Side-chain swaps in a minibinder against a Striga RING-type E3 ubiquitin transferase

A tryptophan on a hydrophobic stretch of helix marks the site studied here, on a RING-type E3 ubiquitin transferase from Striga. Acidic residues lie nearby, and an arginine-rich region of strands and loops adjoins them. All structures were modeled, so every effect on binding below is a prediction and not a measurement.

Target sequence, possibly one domain of the protein: MDPNPNPNPVDNRRRPGYEYRHQIEIDEGRVNTNRRISLEGRCAFEFQTRTNFILKPRDSGAGEITLCSETISERLFGYEFDYELFPHSQYRLREYWMPEAQIQELIREATDLCRSTLLSTADRGPRVIPVTLRIVVCTVQQDGEELGATMDRAIRVENLVPDPVDVNWALGVFVMEHMARSRLEDVELGFGLMRSCPICERAPTLGAQLSTIACGHTFHSHCIVRSLRNKNSCPVCNVPVYDENPE

Starting binder sequence: SEEEKEKQRKAKEEHVKRLISLITRAYQKKGDKGDEEAMKAAIKLHDLMKEILKAIKEDDLEKVDEIIEKYEKKAPEVQKPVFKAFKKMAKRLK

Backbone model:
């Protein structure tokens, strides 16, 4: 059992075939011992979202399968944090397909923890306060589903759009502001949009993100973004996809 | 209507948060790798975002232009192309 699974009774934390658990803590030992940072007389919060992606087979004897993990950092400066200022963490949690209400509850919990920490340690000078957000994203095998099918729709790093800060600026803006995405809640509708991805040659699954770009061709969202990292052109028709000089 | 104005204001706030956060976090990642000038930029851009969000909440969109110019004047030359994007953003808020 994960530490502090936070069994929220609100049904908006559930999505058929997926479960999400989180734990939030202040981890004072992580930053203060390993890094000197100029803060310009400011206090800062370093949010590290540490996400484990797992698969839970229906057969209890198999146990949970760890697929991969990632860590994402966002730093917020100043003592007057507005909880609405965690936009990048919210963006990544949406990429995990976490229900919006659960994302907002999690951000509120993190904000409350940060605020109380500032109040209880107000006499300490400027420093980085490390906040660790531990997420477990679990793809759950459903009744009547083959394990291979569960694996195919598993939420995992290779099936996520790359973090926009890890690509060039113009592509990052395209991903954040201009790329249309449809999250697939009905597989039959997905076949209507795309029989198979031209890049990976796989059919869409439940939970997949699909993007139709301006030339009319459709791909898995993660597939087209990874292709665009190498060359700004549609892999099918070779027209440019995004504006190299964005606003 | 008041409901339509609030919806438009929240949309403007979300647009500002997405764009400035992307840039701020990009500088933060460089700063985390030891680039102290990038870290200073991240701090200033975070302050810029807070001032712009406050101006939007006050429905003072002309103040957004003033805030952007204030920060651009203090920015190192290598960072000034980023402010071109912020000026385009400010035009779209109106």
């Amino acid at each position: 059992m994960d530490p502090n699974p936070n069994p929220n009774p609100v049904d908006n934390r559930r999505r058929p075939g997926y479960e999400y658990r989180h734990q939030i803590e202040i981890d004072e030992g992580r930053v203060n011992t390993n890094r000197r940072i100029s803060l310009e007389g400011r206090c800062a919060f370093e949010f590290q979202t540490r996400t484990n992606f797992i698969l839970k087979p229906r057969d209890s004897g198999a146990g949970e399968i760890t697929l991969c993990s990632e860590t994402i950092s966002e730093r917020l400066f100043g003592y007057e944090f507005d909880y609405e200022l965690f936009p990048h963490s919210q963006y990544r949690l949406r990429e995990y397909w976490m229900p919006e209400a659960q994302i907002q509850e999690l951000i509120r919990e993190a904000t409350d923890l940060c605020r109380s920490t500032l109040l209880s340690t107000a006499d300490r000078g400027p420093r980085v306060i490390p906040v660790t957000l531990r997420i477990v994203v679990c793809t759950v095998q459903q009744d009547g589903e083959e394990l291979g099918a569960t694996m195919d729709r598993a939420i995992r790093v290779e099936n996520l759009v790359p973090d926009p800060v890890d690509v060039n600026w113009a592509l990052g803006v395209f991903v954040m502001e201009h790329m249309a995405r449809s999250r697939l809640e009905d597989v039959e509708l997905g076949f209507g949009l795309m029989r198979s991805c031209p890049i990976c040659e796989r059919a869409p699954t439940l939970g997949a993100q699909l993007s139709t770009i301006a030339c009319g061709h459709t791909f898995h969202s993660h597939c087209i973004v990874r292709s665009l990292r190498n060359k700004n052109s549609c892999p099918v028709c070779n027209v440019p996809v995004y504006d190299e000089n964005p606003e | 209507s008041e409901e339509e104005k609030e919806k438009q204001r929240k949309a403007k706030e979300e647009h500002v948060k997405r764009l400035i956060s992307l840039i701020t976090r990009a500088y933060q990642k460089k700063g985390d790798k030891g680039d102290e000038e990038a870290m200073k930029a991240a701090i200033k851009l975070h302050d810029l975002m807070k001032e712009i969000l406050k101006a939007i909440k006050e429905d003072d969109l002309e103040k957004v232009d003033e805030i952007i110019e204030k920060y651009e004047k203090k920015a190192p030359e290598v960072q000034k192309p980023v402010f071109k994007a912020f000026k385009k953003m400010a035009k779209r808020l109106k």

The 94-residue binder met the target mainly through helices 1 and 2, with helix 4 at the edge. Each candidate was compared with the parent sequence, meaning the best design up to that point. Swaps always refer to the binder.

Lys88Asn, in helix 4, left predicted binding about the same. The lysine had rested against target Glu247, the last residue of the chain. Asparagine kept that contact and added a hydrogen bond to its backbone, but a bond to a presumably mobile terminus may be worth little. The swap was not kept.

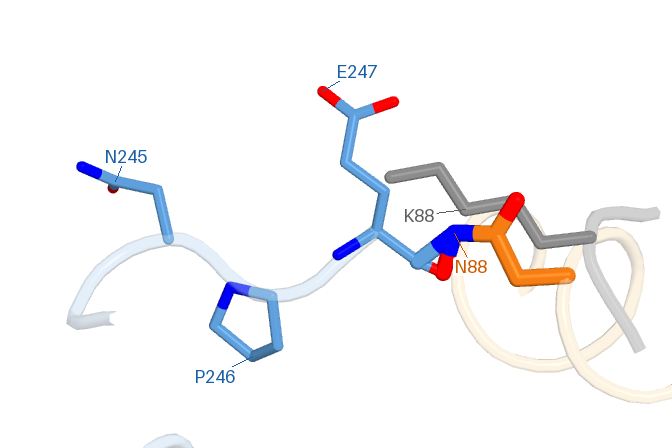
Lys88Asn beside target Asn245, Pro246 and Glu247, with the old side chain in gray, the new one in orange and target residues in blue. Dashes in these pictures mark polar contacts in a single prediction; the description keeps to bonds found in a majority of the models.

Leu22Ala, in helix 1, was disfavored by the calculation. Leucine had lain in a hydrophobic patch formed by target Pro164, Val165, Trp169, Gly172, Val173 and Met176, of which alanine reached only Met176. A new salt bridge from binder Arg92 to target Glu177 apparently could not make up for the lost packing, and leucine stayed.

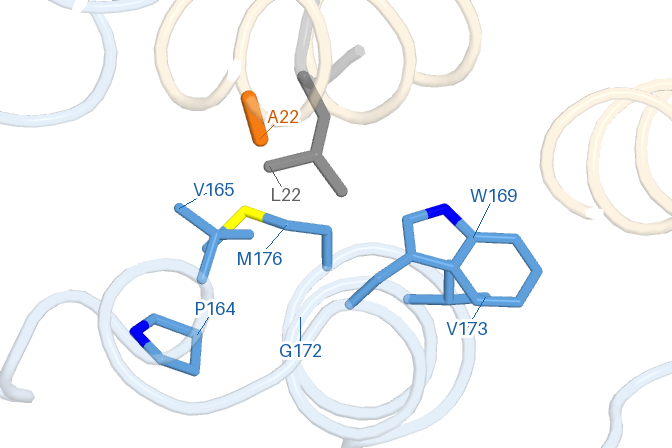
Leu22Ala with target Pro164, Val165, Trp169, Gly172, Val173 and Met176.

Met39Glu and Ala85Leu together came out ahead in the prediction. In helix 2, Glu39 preserved the methionine's contact with target Ile37 and added a salt bridge to target Arg75, a natural partner for an acid. In helix 4, Leu85 packed against target Glu247, which alanine had only grazed. Binder Glu14 also paired with target Arg94, and binder Lys54 met target Tyr83. Neither swap was tried alone, so the credit could not be divided. Both entered the parent sequence.

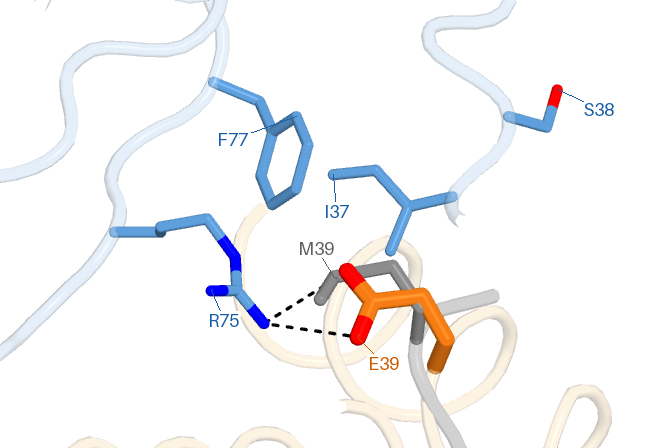
Met39Glu with target Ile37, Ser38, Arg75 and Phe77.

With Pro81Glu, in helix 4, the calculation showed no clear preference. Neither side chain made lasting contact with the target. The newly gained contacts of binder Glu14 and Lys54 disappeared without evident cost, suggesting that they mattered little. Proline was retained.

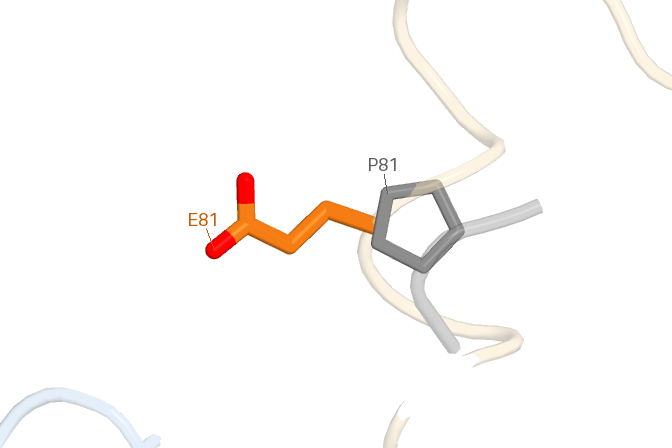
Pro81Glu, with no target residue near enough to be drawn.

The candidate carrying Glu14Gln and Arg25Lys, both in helix 1, was a poorer predicted binder. Neutral Gln14 gave up the salt bridge to target Arg94. Lys25 still hydrogen-bonded to the backbone of target Ser73 and lay against His88 and Val165, but lost the salt bridge to Asp163. Arginine's broad guanidinium group can serve several partners at once, which may explain the deficit, although the two swaps were not separated. Both were discarded.

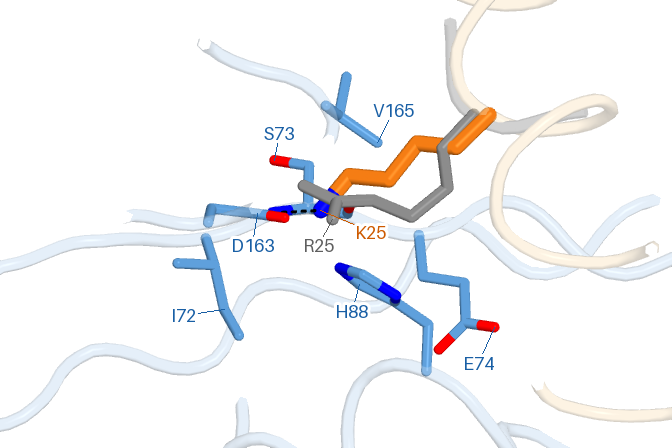
Arg25Lys with target Ile72, Ser73, Glu74, His88, Asp163 and Val165.

Asp47Trp, in helix 2, was expected to reduce affinity. Aspartate had formed a salt bridge with target Arg42, whereas tryptophan merely leaned on that residue. This basic part of the target seemed to prefer an opposite charge to extra bulk, and the parent sequence stood.

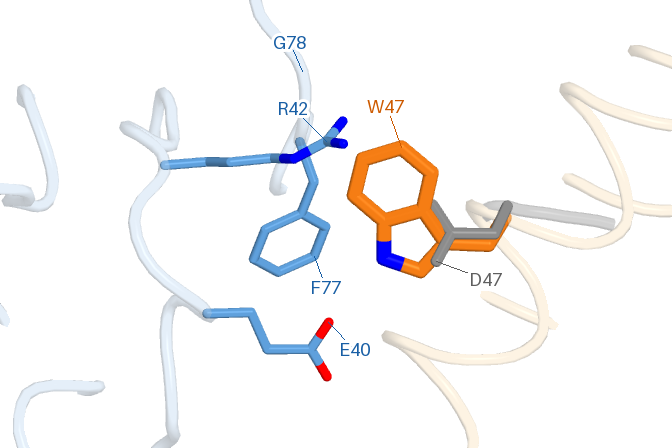
Asp47Trp with target Glu40, Arg42, Phe77 and Gly78.

The calculation strongly favored Leu22Phe. In the model of the parent sequence, leucine touched target Pro164, Val165, Val173 and Met176, and phenylalanine extended this to Trp169 and Gly172. Leucine had reached those two in the starting model, so the gain probably reflected fuller occupation of the same patch, where glycine leaves room for a ring. That reading also fitted the result with alanine. Contacts from binder helix 2 to target Tyr83 were lost, but this candidate became the parent sequence.

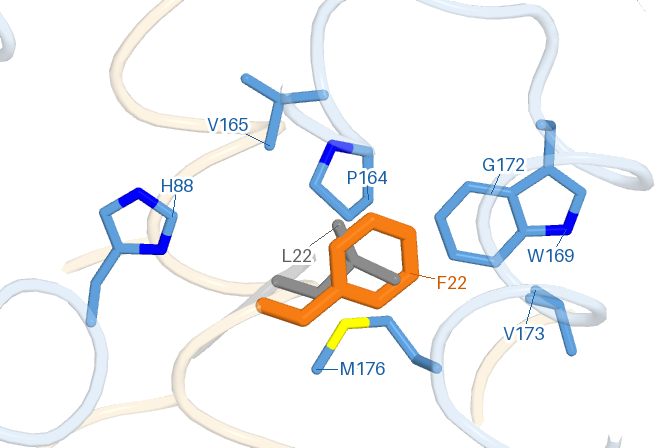
Leu22Phe with target His88, Pro164, Val165, Trp169, Gly172, Val173 and Met176.

Leu53Tyr, in helix 2, came out behind in the prediction. Leucine had no stable target contact in the parent sequence, while tyrosine reached target Glu84. Elsewhere, hydrogen bonds from the backbones of binder Glu14 and Gln28 were lost and some peripheral packing appeared. These shifts offered no clear explanation, and the swap was dropped.

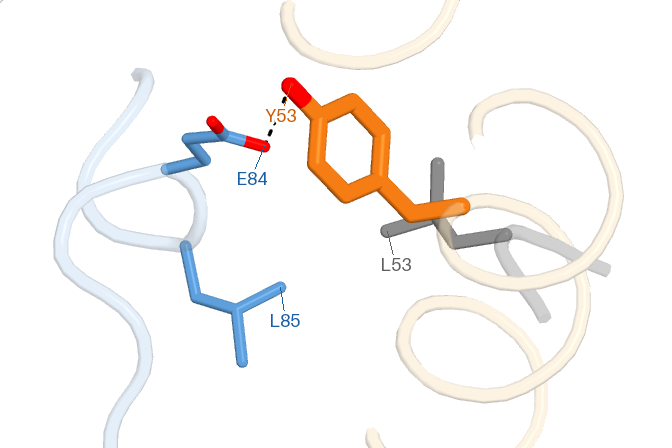
Leu53Tyr with target Glu84 and Leu85.

Arg25Lys combined with Gln28Asp, in helix 1, was inferior by the score. Lysine again failed to pair with target Asp163, and also lost the hydrogen bond to His88 and the packing on Glu74. Asp28 replaced glutamine's hydrogen bonds to target Arg75 with a salt bridge, while binder Glu39 lost its own bridge to that arginine, so the two acids may have competed. The cost could not be assigned to one swap, and neither was adopted.

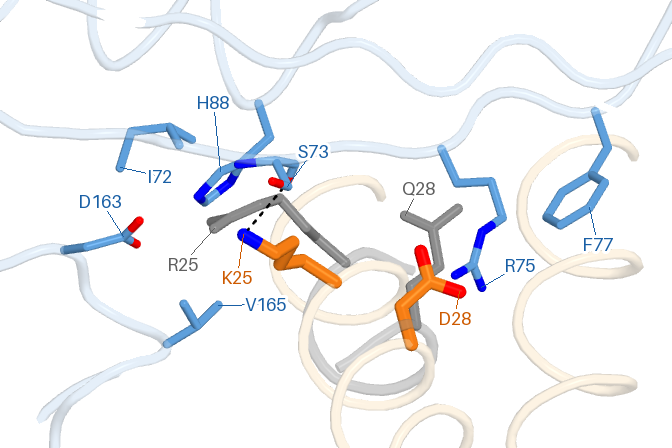
Arg25Lys and Gln28Asp with target Ile72, Ser73, Arg75, Phe77, His88, Asp163 and Val165.

Ile43Met, in helix 2, was not expected to change affinity appreciably. Isoleucine had packed against target Phe77, and the longer methionine also reached Glu40 and Arg42. Brushing charged surface side chains probably added little once the aromatic ring was covered. Isoleucine remained.

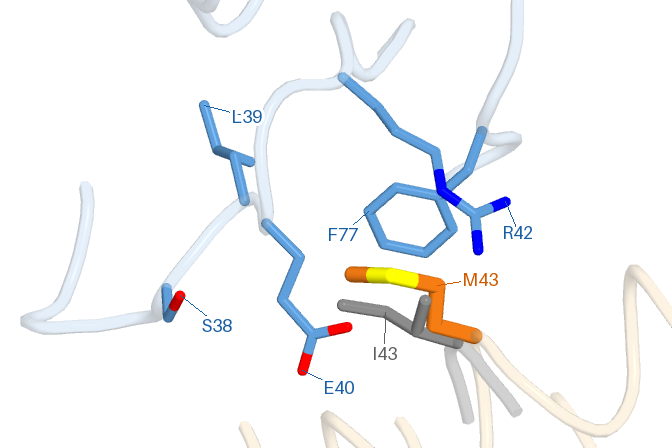
Ile43Met with target Ser38, Leu39, Glu40, Arg42 and Phe77.

Ile23Arg and Asp32Gln, both in helix 1, gave a much poorer predicted binder. Arg23 still touched target Trp169, but brought a charge to the rim of the hydrophobic patch. Gln32 traded salt bridges with target Arg35 and Arg75 for a hydrogen bond to Glu46, and binder Asp47 now lay close to the like-charged target Glu40. Either swap could plausibly have been costly, and the pair was rejected.

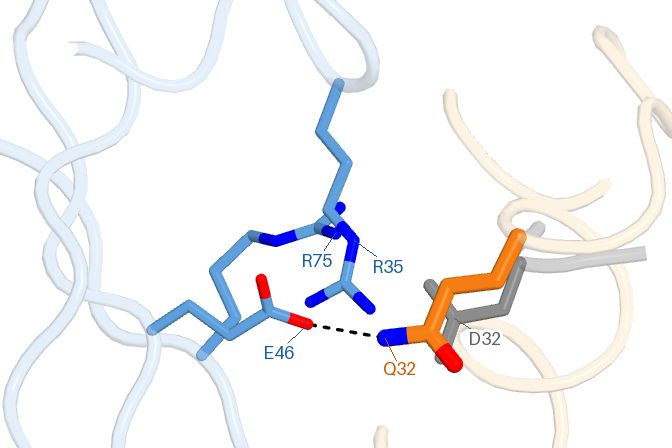
Asp32Gln with target Arg35, Glu46 and Arg75.

Gln28Arg with Lys40Val was disfavored by the calculation. Arg28 found a salt bridge to target Glu46, but lost the hydrogen bonds to Arg75 and set a positive charge beside it. In helix 2, Lys40 had only skimmed target Glu40, and valine made no consistent contact. Position 28 therefore seemed the likelier cause, though this was not isolated. The parent sequence was unchanged.

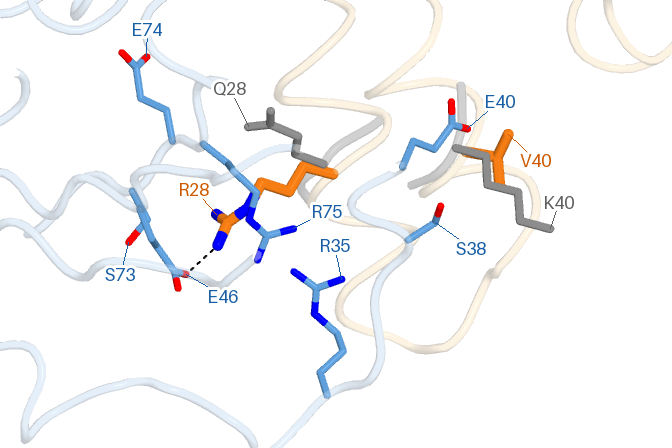
Gln28Arg and Lys40Val with target Arg35, Ser38, Glu40, Glu46, Ser73, Glu74 and Arg75.

Gln28Leu, tried alone, was expected to reduce affinity. Leucine packed against target Arg75 and Phe77, but its side chain could not hydrogen-bond to the Arg75 backbone. Aspartate and arginine had lost that bond as well, suggesting that an amide of glutamine's length suited this strand. Glutamine was kept.

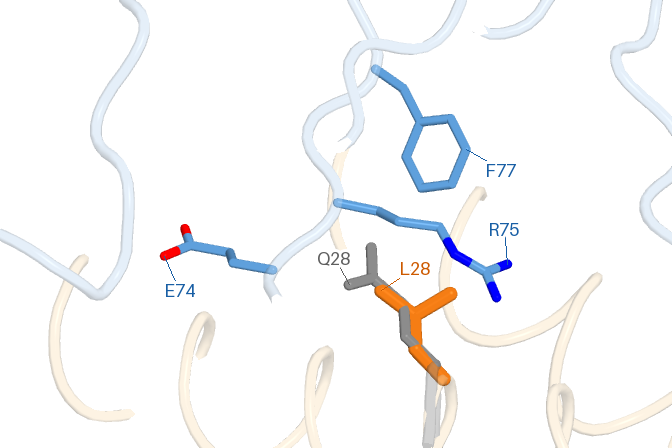
Gln28Leu with target Glu74, Arg75 and Phe77.

Leu85Phe came out behind in the prediction. By this stage, binder Leu85 rested on target Trp169 and Val173. Phenylalanine held both contacts and added Pro246, so lost contacts could not account for the result. The rigid ring may simply have fitted this edge less well, and it was not carried forward.

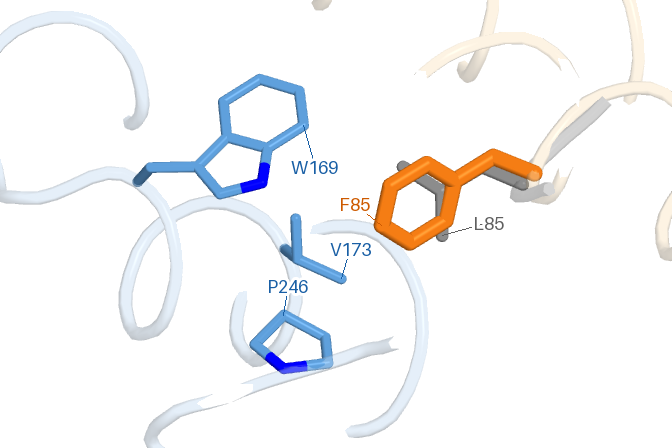
Leu85Phe with target Trp169, Val173 and Pro246.

Arg18Met, in helix 1, was roughly level with the parent sequence in the prediction. Methionine reproduced arginine's packing against target Tyr91 and Met176, though not its hydrogen bond to the Met176 backbone. The long aliphatic portion thus appeared to matter more than the charged tip. Arginine stayed in place.

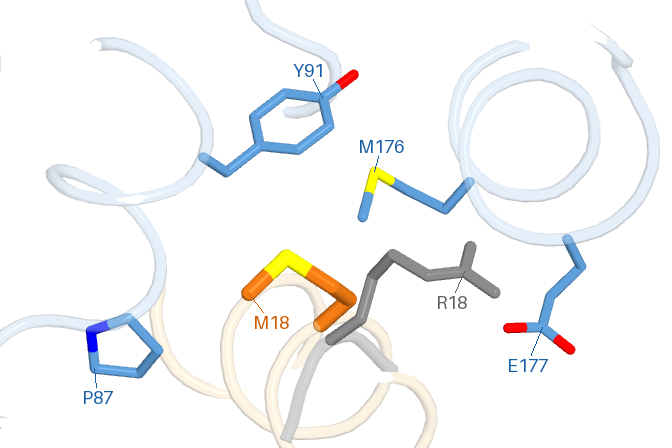
Arg18Met with target Pro87, Tyr91, Met176 and Glu177.

Leu19Ala, in helix 1, was heavily disfavored by the calculation. Leucine had packed against target Glu177, which alanine scarcely reached. So modest a contact hardly explained so large an effect, and leucine may also have supported the binder's own helix packing. The swap was discarded.

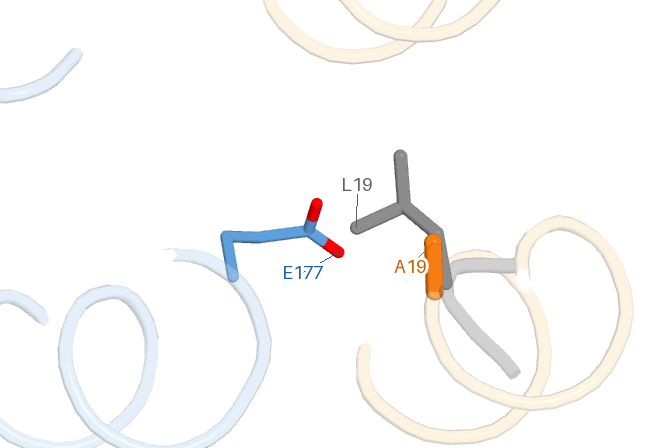
Leu19Ala with target Glu177.

Leu19Ile with Lys29Leu, also in helix 1, was far inferior by the score. Ile19 kept contact with target Glu177 and added Met176, although its beta-branched shape is less suited to a helix. Leu29 still lay against target Val165 but lacked lysine's salt bridge to Asp166, and binder Leu85 slipped off target Trp169. The loss could have come from either swap or both, and neither was retained.

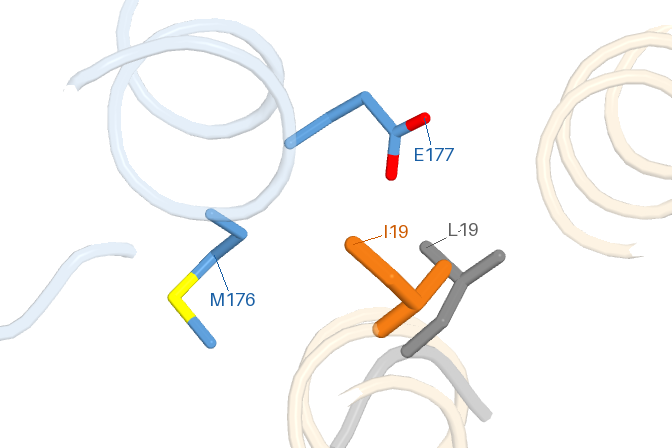
Leu19Ile with target Met176 and Glu177.

The best design overall carried Leu22Phe, Met39Glu and Ala85Leu. It was a far better predicted binder than the starting sequence, and its interface was modeled with confidence.

Final binder sequence: SEEEKEKQRKAKEEHVKRLISFITRAYQKKGDKGDEEAEKAAIKLHDLMKEILKAIKEDDLEKVDEIIEKYEKKAPEVQKPVFKLFKKMAKRLK

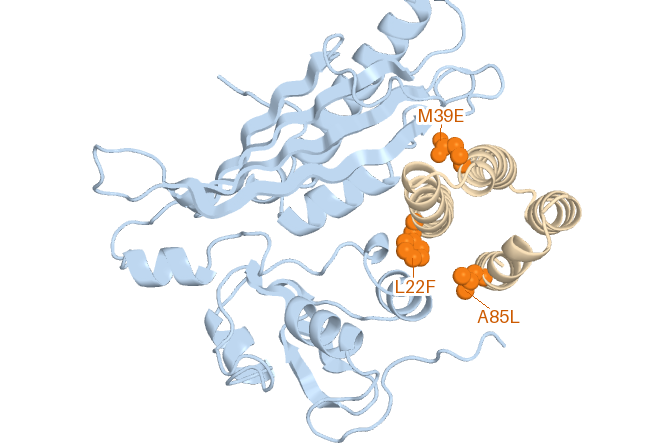
The final complex, with the target in pale blue, the binder in pale orange and side chains that differ from the start as orange spheres.

The predictions favored, above all, filling the target's hydrophobic patch around Trp169, Gly172 and Met176 from binder position 22, where phenylalanine surpassed leucine and alanine fell short. Around this anchor they supported leucine at binder position 19, leucine over phenylalanine at 85 and, less certainly, isoleucine at 23.

On the polar surfaces, the calculation favored binder Gln28 bonded to the backbone of target Arg75, and binder Asp47 paired with target Arg42. Evidence from paired swaps also pointed to acids at binder positions 32 and 39, facing target Arg35 and Arg75, and to binder Arg25 and Lys29, facing target Asp163 and Asp166. Binder positions 18, 43, 81 and 88 tolerated the substitutions tried. The predictions argued against shrinking the leucines of helix 1, placing positive charge beside target Arg75, giving up well-placed polar bonds for hydrophobic bulk, and enlarging edge residues merely to touch more of the target.